Engineer: A tyrosine on one of the target's strands sits among side chains from all three binding loops of a nanobody. The target is a LytTR family transcriptional regulator from Bacteroidota, possibly just one domain.

Target: MPQSIVLHTISETHIVRVQDIIYCKGDGPYTFFNLVNGKHLLVSKPLKHYEEILAAPWFLRTHQSYLVNKNYVEKIARSEYLVLKNNEEIPVSSRRKNYILNALAAL

Starting nanobody: QVQLQESGGGLVQAGGSLRLSCKASGITLSFDVVTWYRQAPGKERELVALIFSSGWRRTVDSVKGRFTISRDNVQNTVYLEMNNLKPEDTAVYYCNARDDSTKASYWGQGTQVTVSS

Predicted structure:
Amino acid sequence: MPQSIVLHTISETHIVRVQDIIYCKGDGPYTFFNLVNGKHLLVSKPLKHYEEILAAPWFLRTHQSYLVNKNYVEKIARSEYLVLKNNEEIPVSSRRKNYILNALAAL
Amino acid sequence: QVQLQESGGGLVQAGGSLRLSCKASGITLSFDVVTWYRQAPGKERELVALIFSSGWRRTVDSVKGRFTISRDNVQNTVYLEMNNLKPEDTAVYYCNARDDSTKASYWGQGTQVTVSS
């Protein structure tokens, strides 16, 4: 896993430290990046592209549309969603529940 | 050519509200994502809000709780409702729409929002 990745948005090119990525939200050919310090980016590459770069065990595919940096996870609630340190809630699909619980236990 | 048309900008006092609209003119395409950007004088264009065709939406932290993005699929129109406006919200607001099937990206010409103190 690289220390930084290049994210091309429609307006400019960003060099982003992997540790600054809180989570990614995919939607078809697009990926939304939630970064530290309130930064948000939209790129025209699918989430699966970034799942190959932002790999386990540091990033968790919790849902078909979400890739989460486990360092920003505060807790898992009702075994149905993650609560992040910024208080955002991220879904965990039912078939990934045990995988996510095991990955969080290894922290 | 398809062009997006923003409307609803104007001059408003601080604490006031505006509703911006982004509507395609000409042949209407199915858009996968619509984004609002703003650019203040001397500053870079910045993301404000986005909405995917799936309905998932997001506003940036500086406008969270004050701005709401929504989509009317029947009218093929995206709205930005702006409440509790502040002087720092003064900018030209642009919508951008992307259609993955054609790999096309469309920009509007912008609508001025001016918030007086």

Analyst: That is the target's Tyr30, numbering each chain sequentially rather than by antibody convention. All structures and binding changes here are computed, not measured. Each design is compared with the parent, the best so far.

Engineer: What does T59V do in CDR2?

Analyst: The modelled interaction gets stronger, so this becomes the parent. Thr59 only grazes the target's His40, while Val59 hydrogen-bonds to it through the backbone. Valine favors extended strands and may help position that backbone.

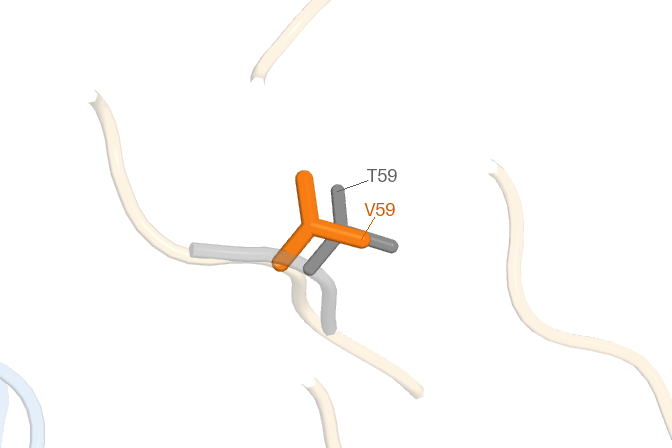
T59V, with no target residue near enough to draw; close-ups show old side chains gray, new ones orange and target residues blue. Here and below, any dashes link polar atoms that lie close in one sampled model; the text follows the consensus of the predictions, so the two can differ.

Engineer: And D99K in CDR3?

Analyst: Predicted binding is essentially unchanged, and the parent stays. Asp99 has no lasting contact, and lysine merely brushes the target's Tyr30, although the binder's Arg98 gains contact with target Leu42.

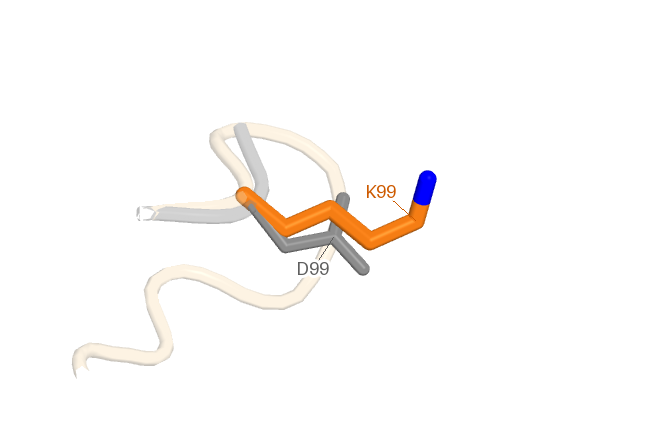
D99K, with no target residue within drawing range.

Engineer: What about D32Y+F52Y+V59W?

Analyst: It is expected to be a much weaker binder, with no reliable placement. In the parent, binder residues Asp32 and Phe52 both lie against the target's Tyr30, and Phe52 also meets its Asp27 and Leu42. Larger side chains may crowd this patch, but no substitution is isolated.

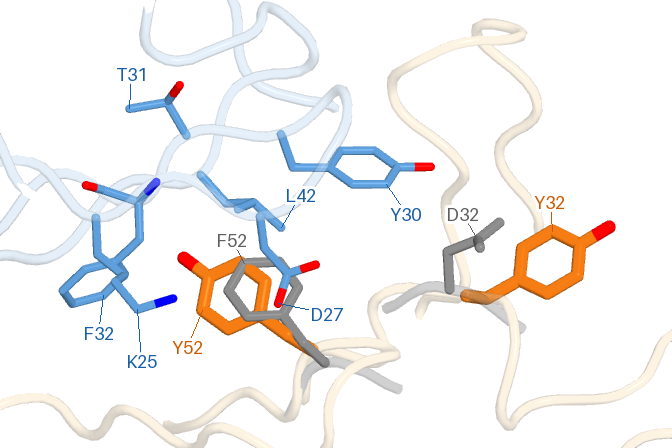
F52Y and D32Y overlaid on the parent's pose, near target Asp27, Tyr30, Phe32 and Leu42.

Engineer: How does F52D+D99S+S105N fare?

Analyst: The modelled interaction gets far weaker, and the pose is uncertain. Positions 99 and 105 have little contact to lose. I suspect F52D, which removes a packing ring and puts negative charge near the target's Asp27.

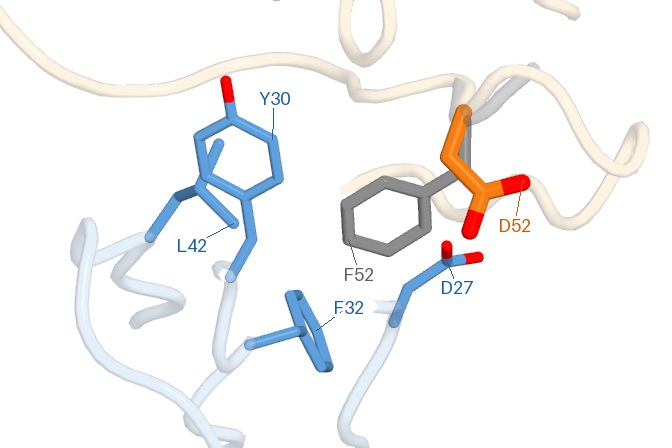
F52D overlaid on the parent's pose, with target Asp27, Tyr30, Phe32 and Leu42.

Engineer: Take V59P+D100Y+S105G.

Analyst: That is expected to be a weaker binder. Proline, which has no backbone NH, loses position 59's hydrogen bond to target His40, and the binder's Asp61 comes near the like-charged target Glu88. Tyr100 retains packing against target Pro29, while Gly105, like serine, skims target Ile10. The blame could be shared.

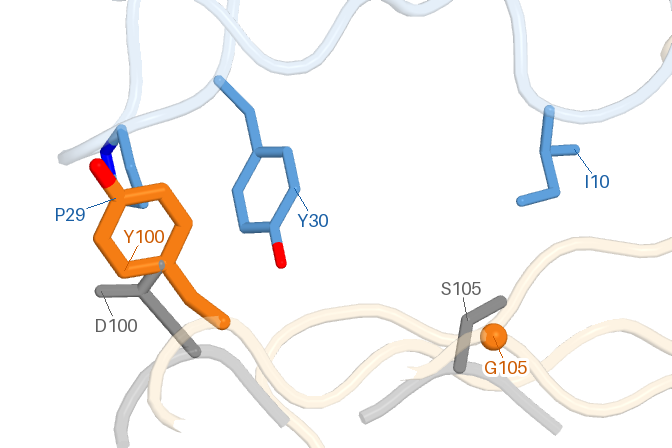
D100Y and S105G beside target Ile10, Pro29 and Tyr30.

Engineer: What happens with D32W+S54K?

Analyst: Predicted binding is much weaker, without a dependable pose. The binder's Ser54 normally hydrogen-bonds to target Asp27. Lysine offers a complementary charge but may be too long, or tryptophan may be too bulky beside target Tyr30.

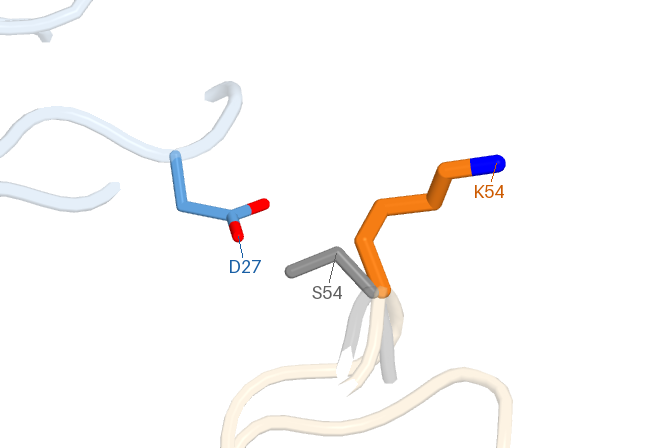
S54K overlaid on the parent's pose, next to target Asp27.

Engineer: And D99K+S101A+S105N, all in CDR3?

Analyst: The modelled interaction gets stronger, and all three carry forward. Asn105 rests against the target's Ile10, which serine hardly reaches. Lys99 only brushes target Tyr30, and position 101 has no lasting contact either way. Since D99K alone is neutral, Asn105 is a plausible contributor, though not isolated here.

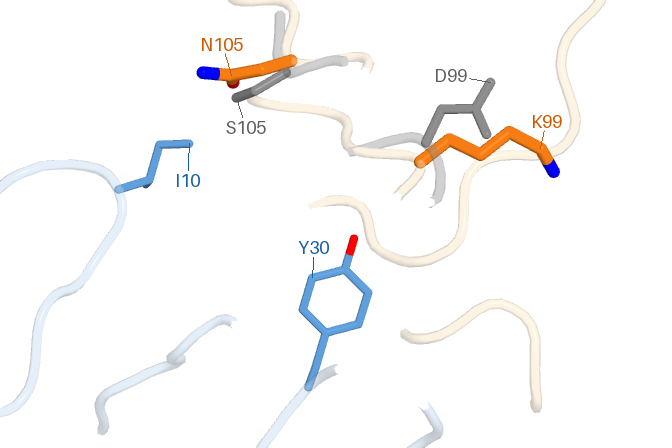
S105N and D99K with target Ile10 and Tyr30.

Engineer: What does V59T+K99D+N105A give?

Analyst: A weaker binder is expected. Two substitutions restore starting residues, with little visible change: position 59 now only grazes target His40 in parent and variant alike, as 99 does target Tyr30. Ala105 loosens the contact with target Ile10, although the binder's Asn96 gains one there.

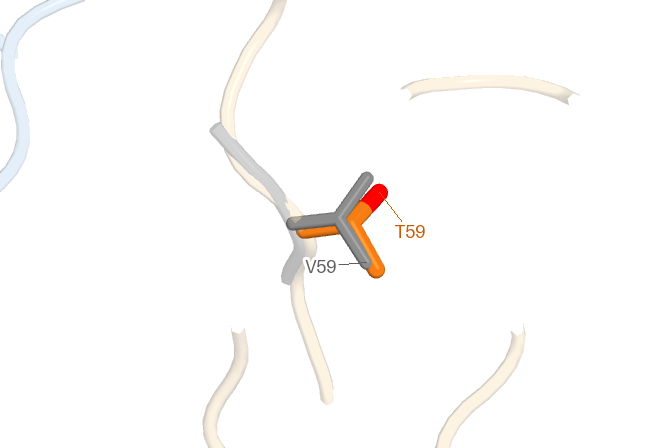
V59T, with no target residue close enough to show.

Engineer: How about S54H alone?

Analyst: The modelled interaction gets weaker. Histidine keeps the hydrogen bond to target Asp27 and adds packing, but the binder's Trp56 loses its hydrogen bond to target Tyr66. The larger ring may disturb its neighbor in CDR2.

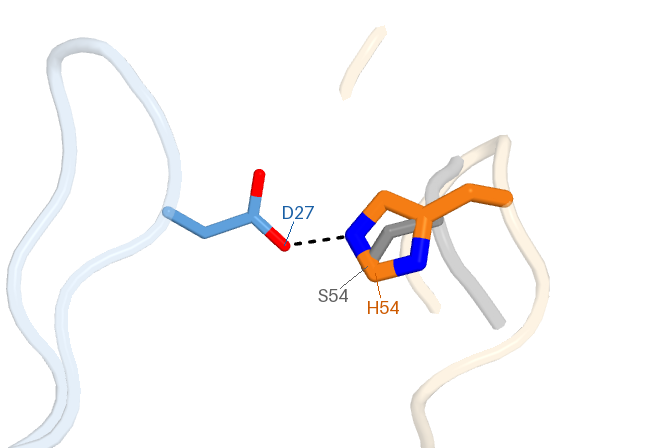
S54H beside target Asp27.

Engineer: What of L50F+S54D+R98K?

Analyst: Expect a far weaker binder, with no trustworthy pose. The binder's Leu50 fits against target Phe32 and Leu42, where a ring may be too big. Asp54 would face the like-charged target Asp27. Lysine may not reproduce Arg98's packing on target Ile10 and Tyr30 or its hydrogen bond to Ser44. Any of these could matter.

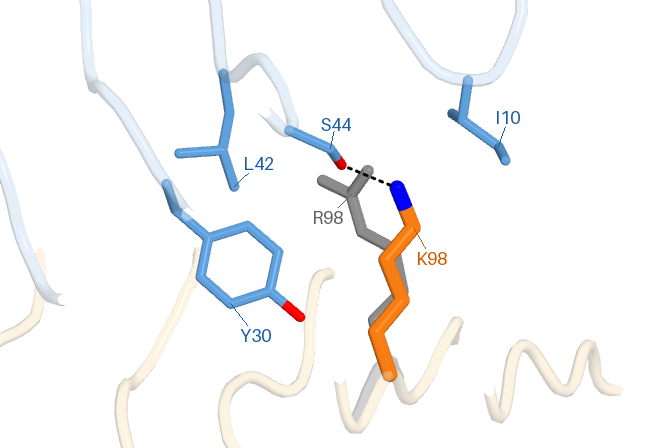
R98K among target Ile10, Tyr30, Leu42 and Ser44.

Engineer: And D32I+R58F+D100W?

Analyst: The modelled interaction gets much weaker, and its geometry is unresolved. Hydrophobic residues replace charged ones on both sides of the site. Phenylalanine cannot make binder Arg58's hydrogen bond to target Tyr23 or salt bridge with target Glu88, but the other substitutions, both by target Tyr30, could equally be responsible.

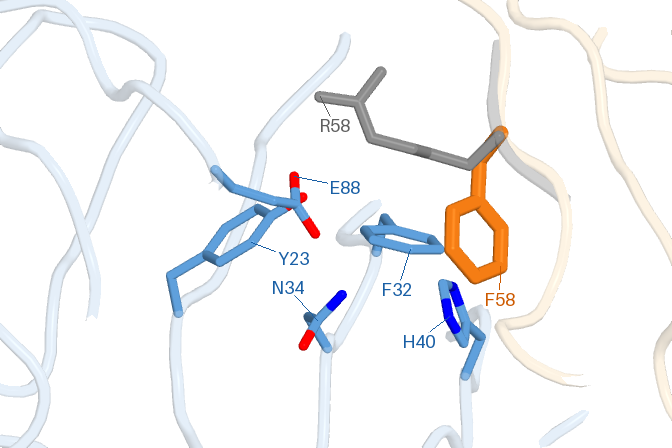
R58F overlaid on the parent's pose, with target Tyr23, Phe32, His40 and Glu88.

Engineer: How does F52W+D100E compare?

Analyst: It is expected to be a much weaker binder, and no convincing pose emerges. Both substitutions keep their chemical class but add size. Tryptophan may overfill Phe52's space, or glutamate may upset Asp100's packing on target Pro29 and backbone hydrogen bond to target Tyr30.

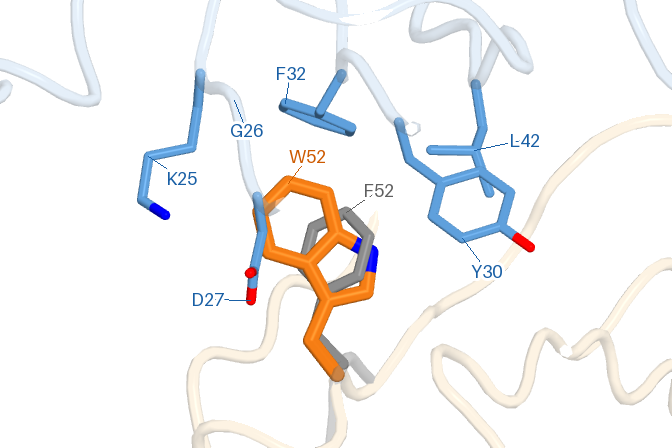
F52W near target Lys25, Asp27, Tyr30, Phe32 and Leu42.

Engineer: What about F52Y by itself?

Analyst: Predicted binding again becomes far weaker, with no settled placement. One added hydroxyl is enough, suggesting that the space by target Asp27, Tyr30 and Leu42 suits a nonpolar ring of phenylalanine's size. That fits the aspartate and tryptophan designs too.

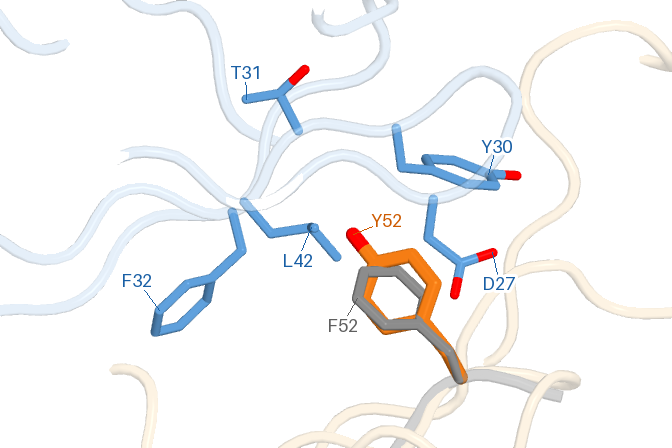
F52Y overlaid on the parent's pose, with target Asp27, Tyr30, Phe32 and Leu42.

Engineer: And R58Q in CDR2?

Analyst: The modelled interaction gets weaker. Glutamine keeps the hydrogen bond to target Tyr23 and the packing on target Phe32, but trades the salt bridge with target Glu88 for a hydrogen bond. The binder's Lys64 takes up that bridge, and its Asp61 backbone bonds to target His40, so the contacts leave the decline largely unexplained.

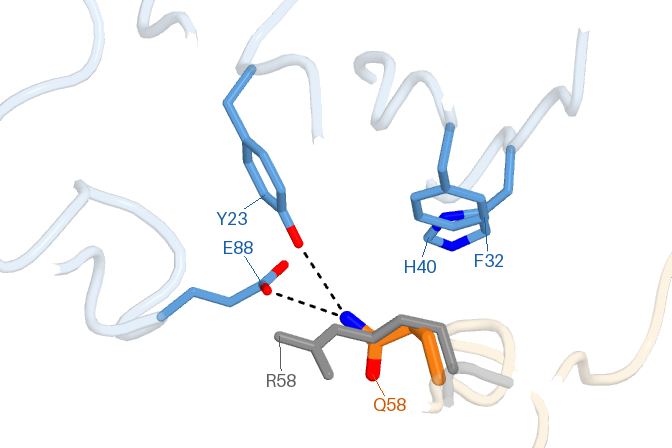
R58Q with target Tyr23, Phe32, His40 and Glu88.

Engineer: What follows from W56E+R98W?

Analyst: It is expected to be a far weaker binder. Glu56 gives up tryptophan's packing on target Lys25 and Phe32 and its bond to Tyr66, and sits near the target's negative Asp27. Trp98 still meets target Ile10, Tyr30 and Ser44, but the pose shifts and binder Ser54 lets go of Asp27. New framework contacts with target Ser11 and Lys39 apparently cannot compensate.

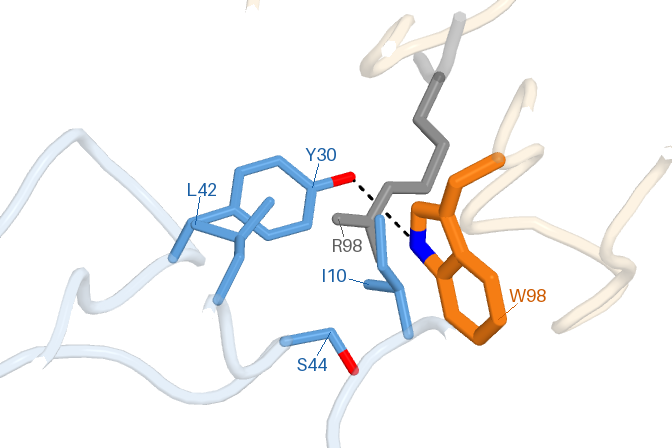
R98W with target Ile10, Tyr30, Leu42 and Ser44.

Engineer: How does N105A do alone?

Analyst: The modelled interaction gets weaker. Alanine still touches target Ile10, but the binder's Arg98 no longer does. Asparagine may help hold CDR3 around that isoleucine.

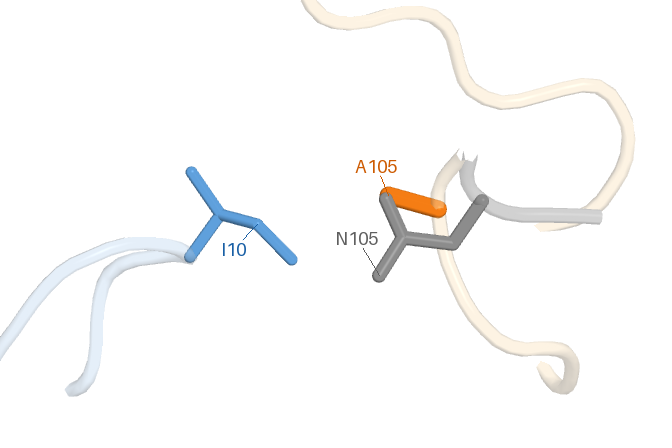
N105A beside target Ile10.

Engineer: And R58S+D100H?

Analyst: This is expected to be a stronger binder and becomes the parent. His100 keeps the contact with target Pro29 and the backbone bond to target Tyr30, and adds packing against that tyrosine. Ser58 still touches target Phe32 but loses Tyr23 and Glu88. The binder's Lys64 pairs with Glu88 instead, and its Leu47 meets target His40. The Lys64 bridge also appears with R58Q, so it seems insufficient alone, and neither substitution can take sole credit.

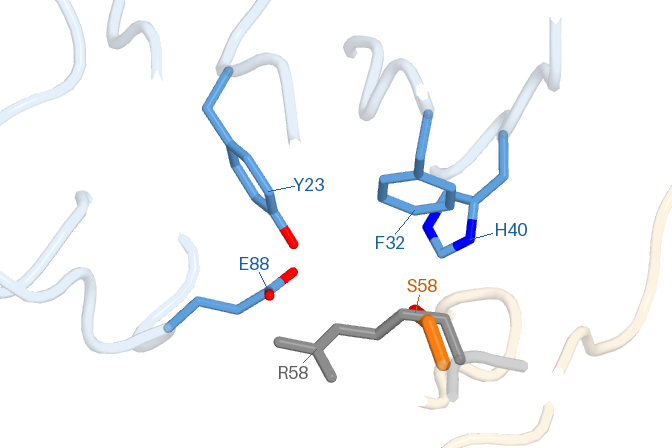
R58S with target Tyr23, Phe32, His40 and Glu88.

Engineer: Which design is best overall?

Analyst: That one, carrying R58S+T59V+D99K+D100H+S101A+S105N. It is expected to be a much stronger binder than the start, with a confidently predicted interface.

Final nanobody: QVQLQESGGGLVQAGGSLRLSCKASGITLSFDVVTWYRQAPGKERELVALIFSSGWRSVVDSVKGRFTISRDNVQNTVYLEMNNLKPEDTAVYYCNARKHATKANYWGQGTQVTVSS

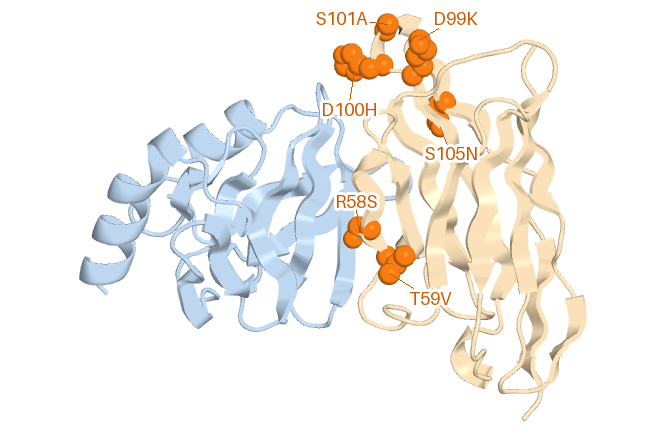
The final complex, target pale blue and binder pale orange, with side chains that differ from the start as orange spheres.

Engineer: What does this target want from a binder?

Analyst: The predictions favor close-fitting cover over the target's Tyr30, Phe32 and Leu42, supplied by binder Phe52 with Val33, Leu50 and Trp56. They favor a small hydrogen-bonding residue at 54 for target Asp27, and valine at 59. In CDR3, they favor keeping Arg98, which spans target Ile10, Tyr30 and Ser44, with Asn105 beside Ile10, which framework Tyr37 and Trp107 also cover. His100 against target Tyr30 is supported only together with Ser58.

They argue against even a hydroxyl added to Phe52, against histidine at 54 and against alanine at 105. From combined substitutions, and so less certainly, they also disfavor bulky residues at 32 and acidic ones at 52, 54 or 56, near the target's Asp27.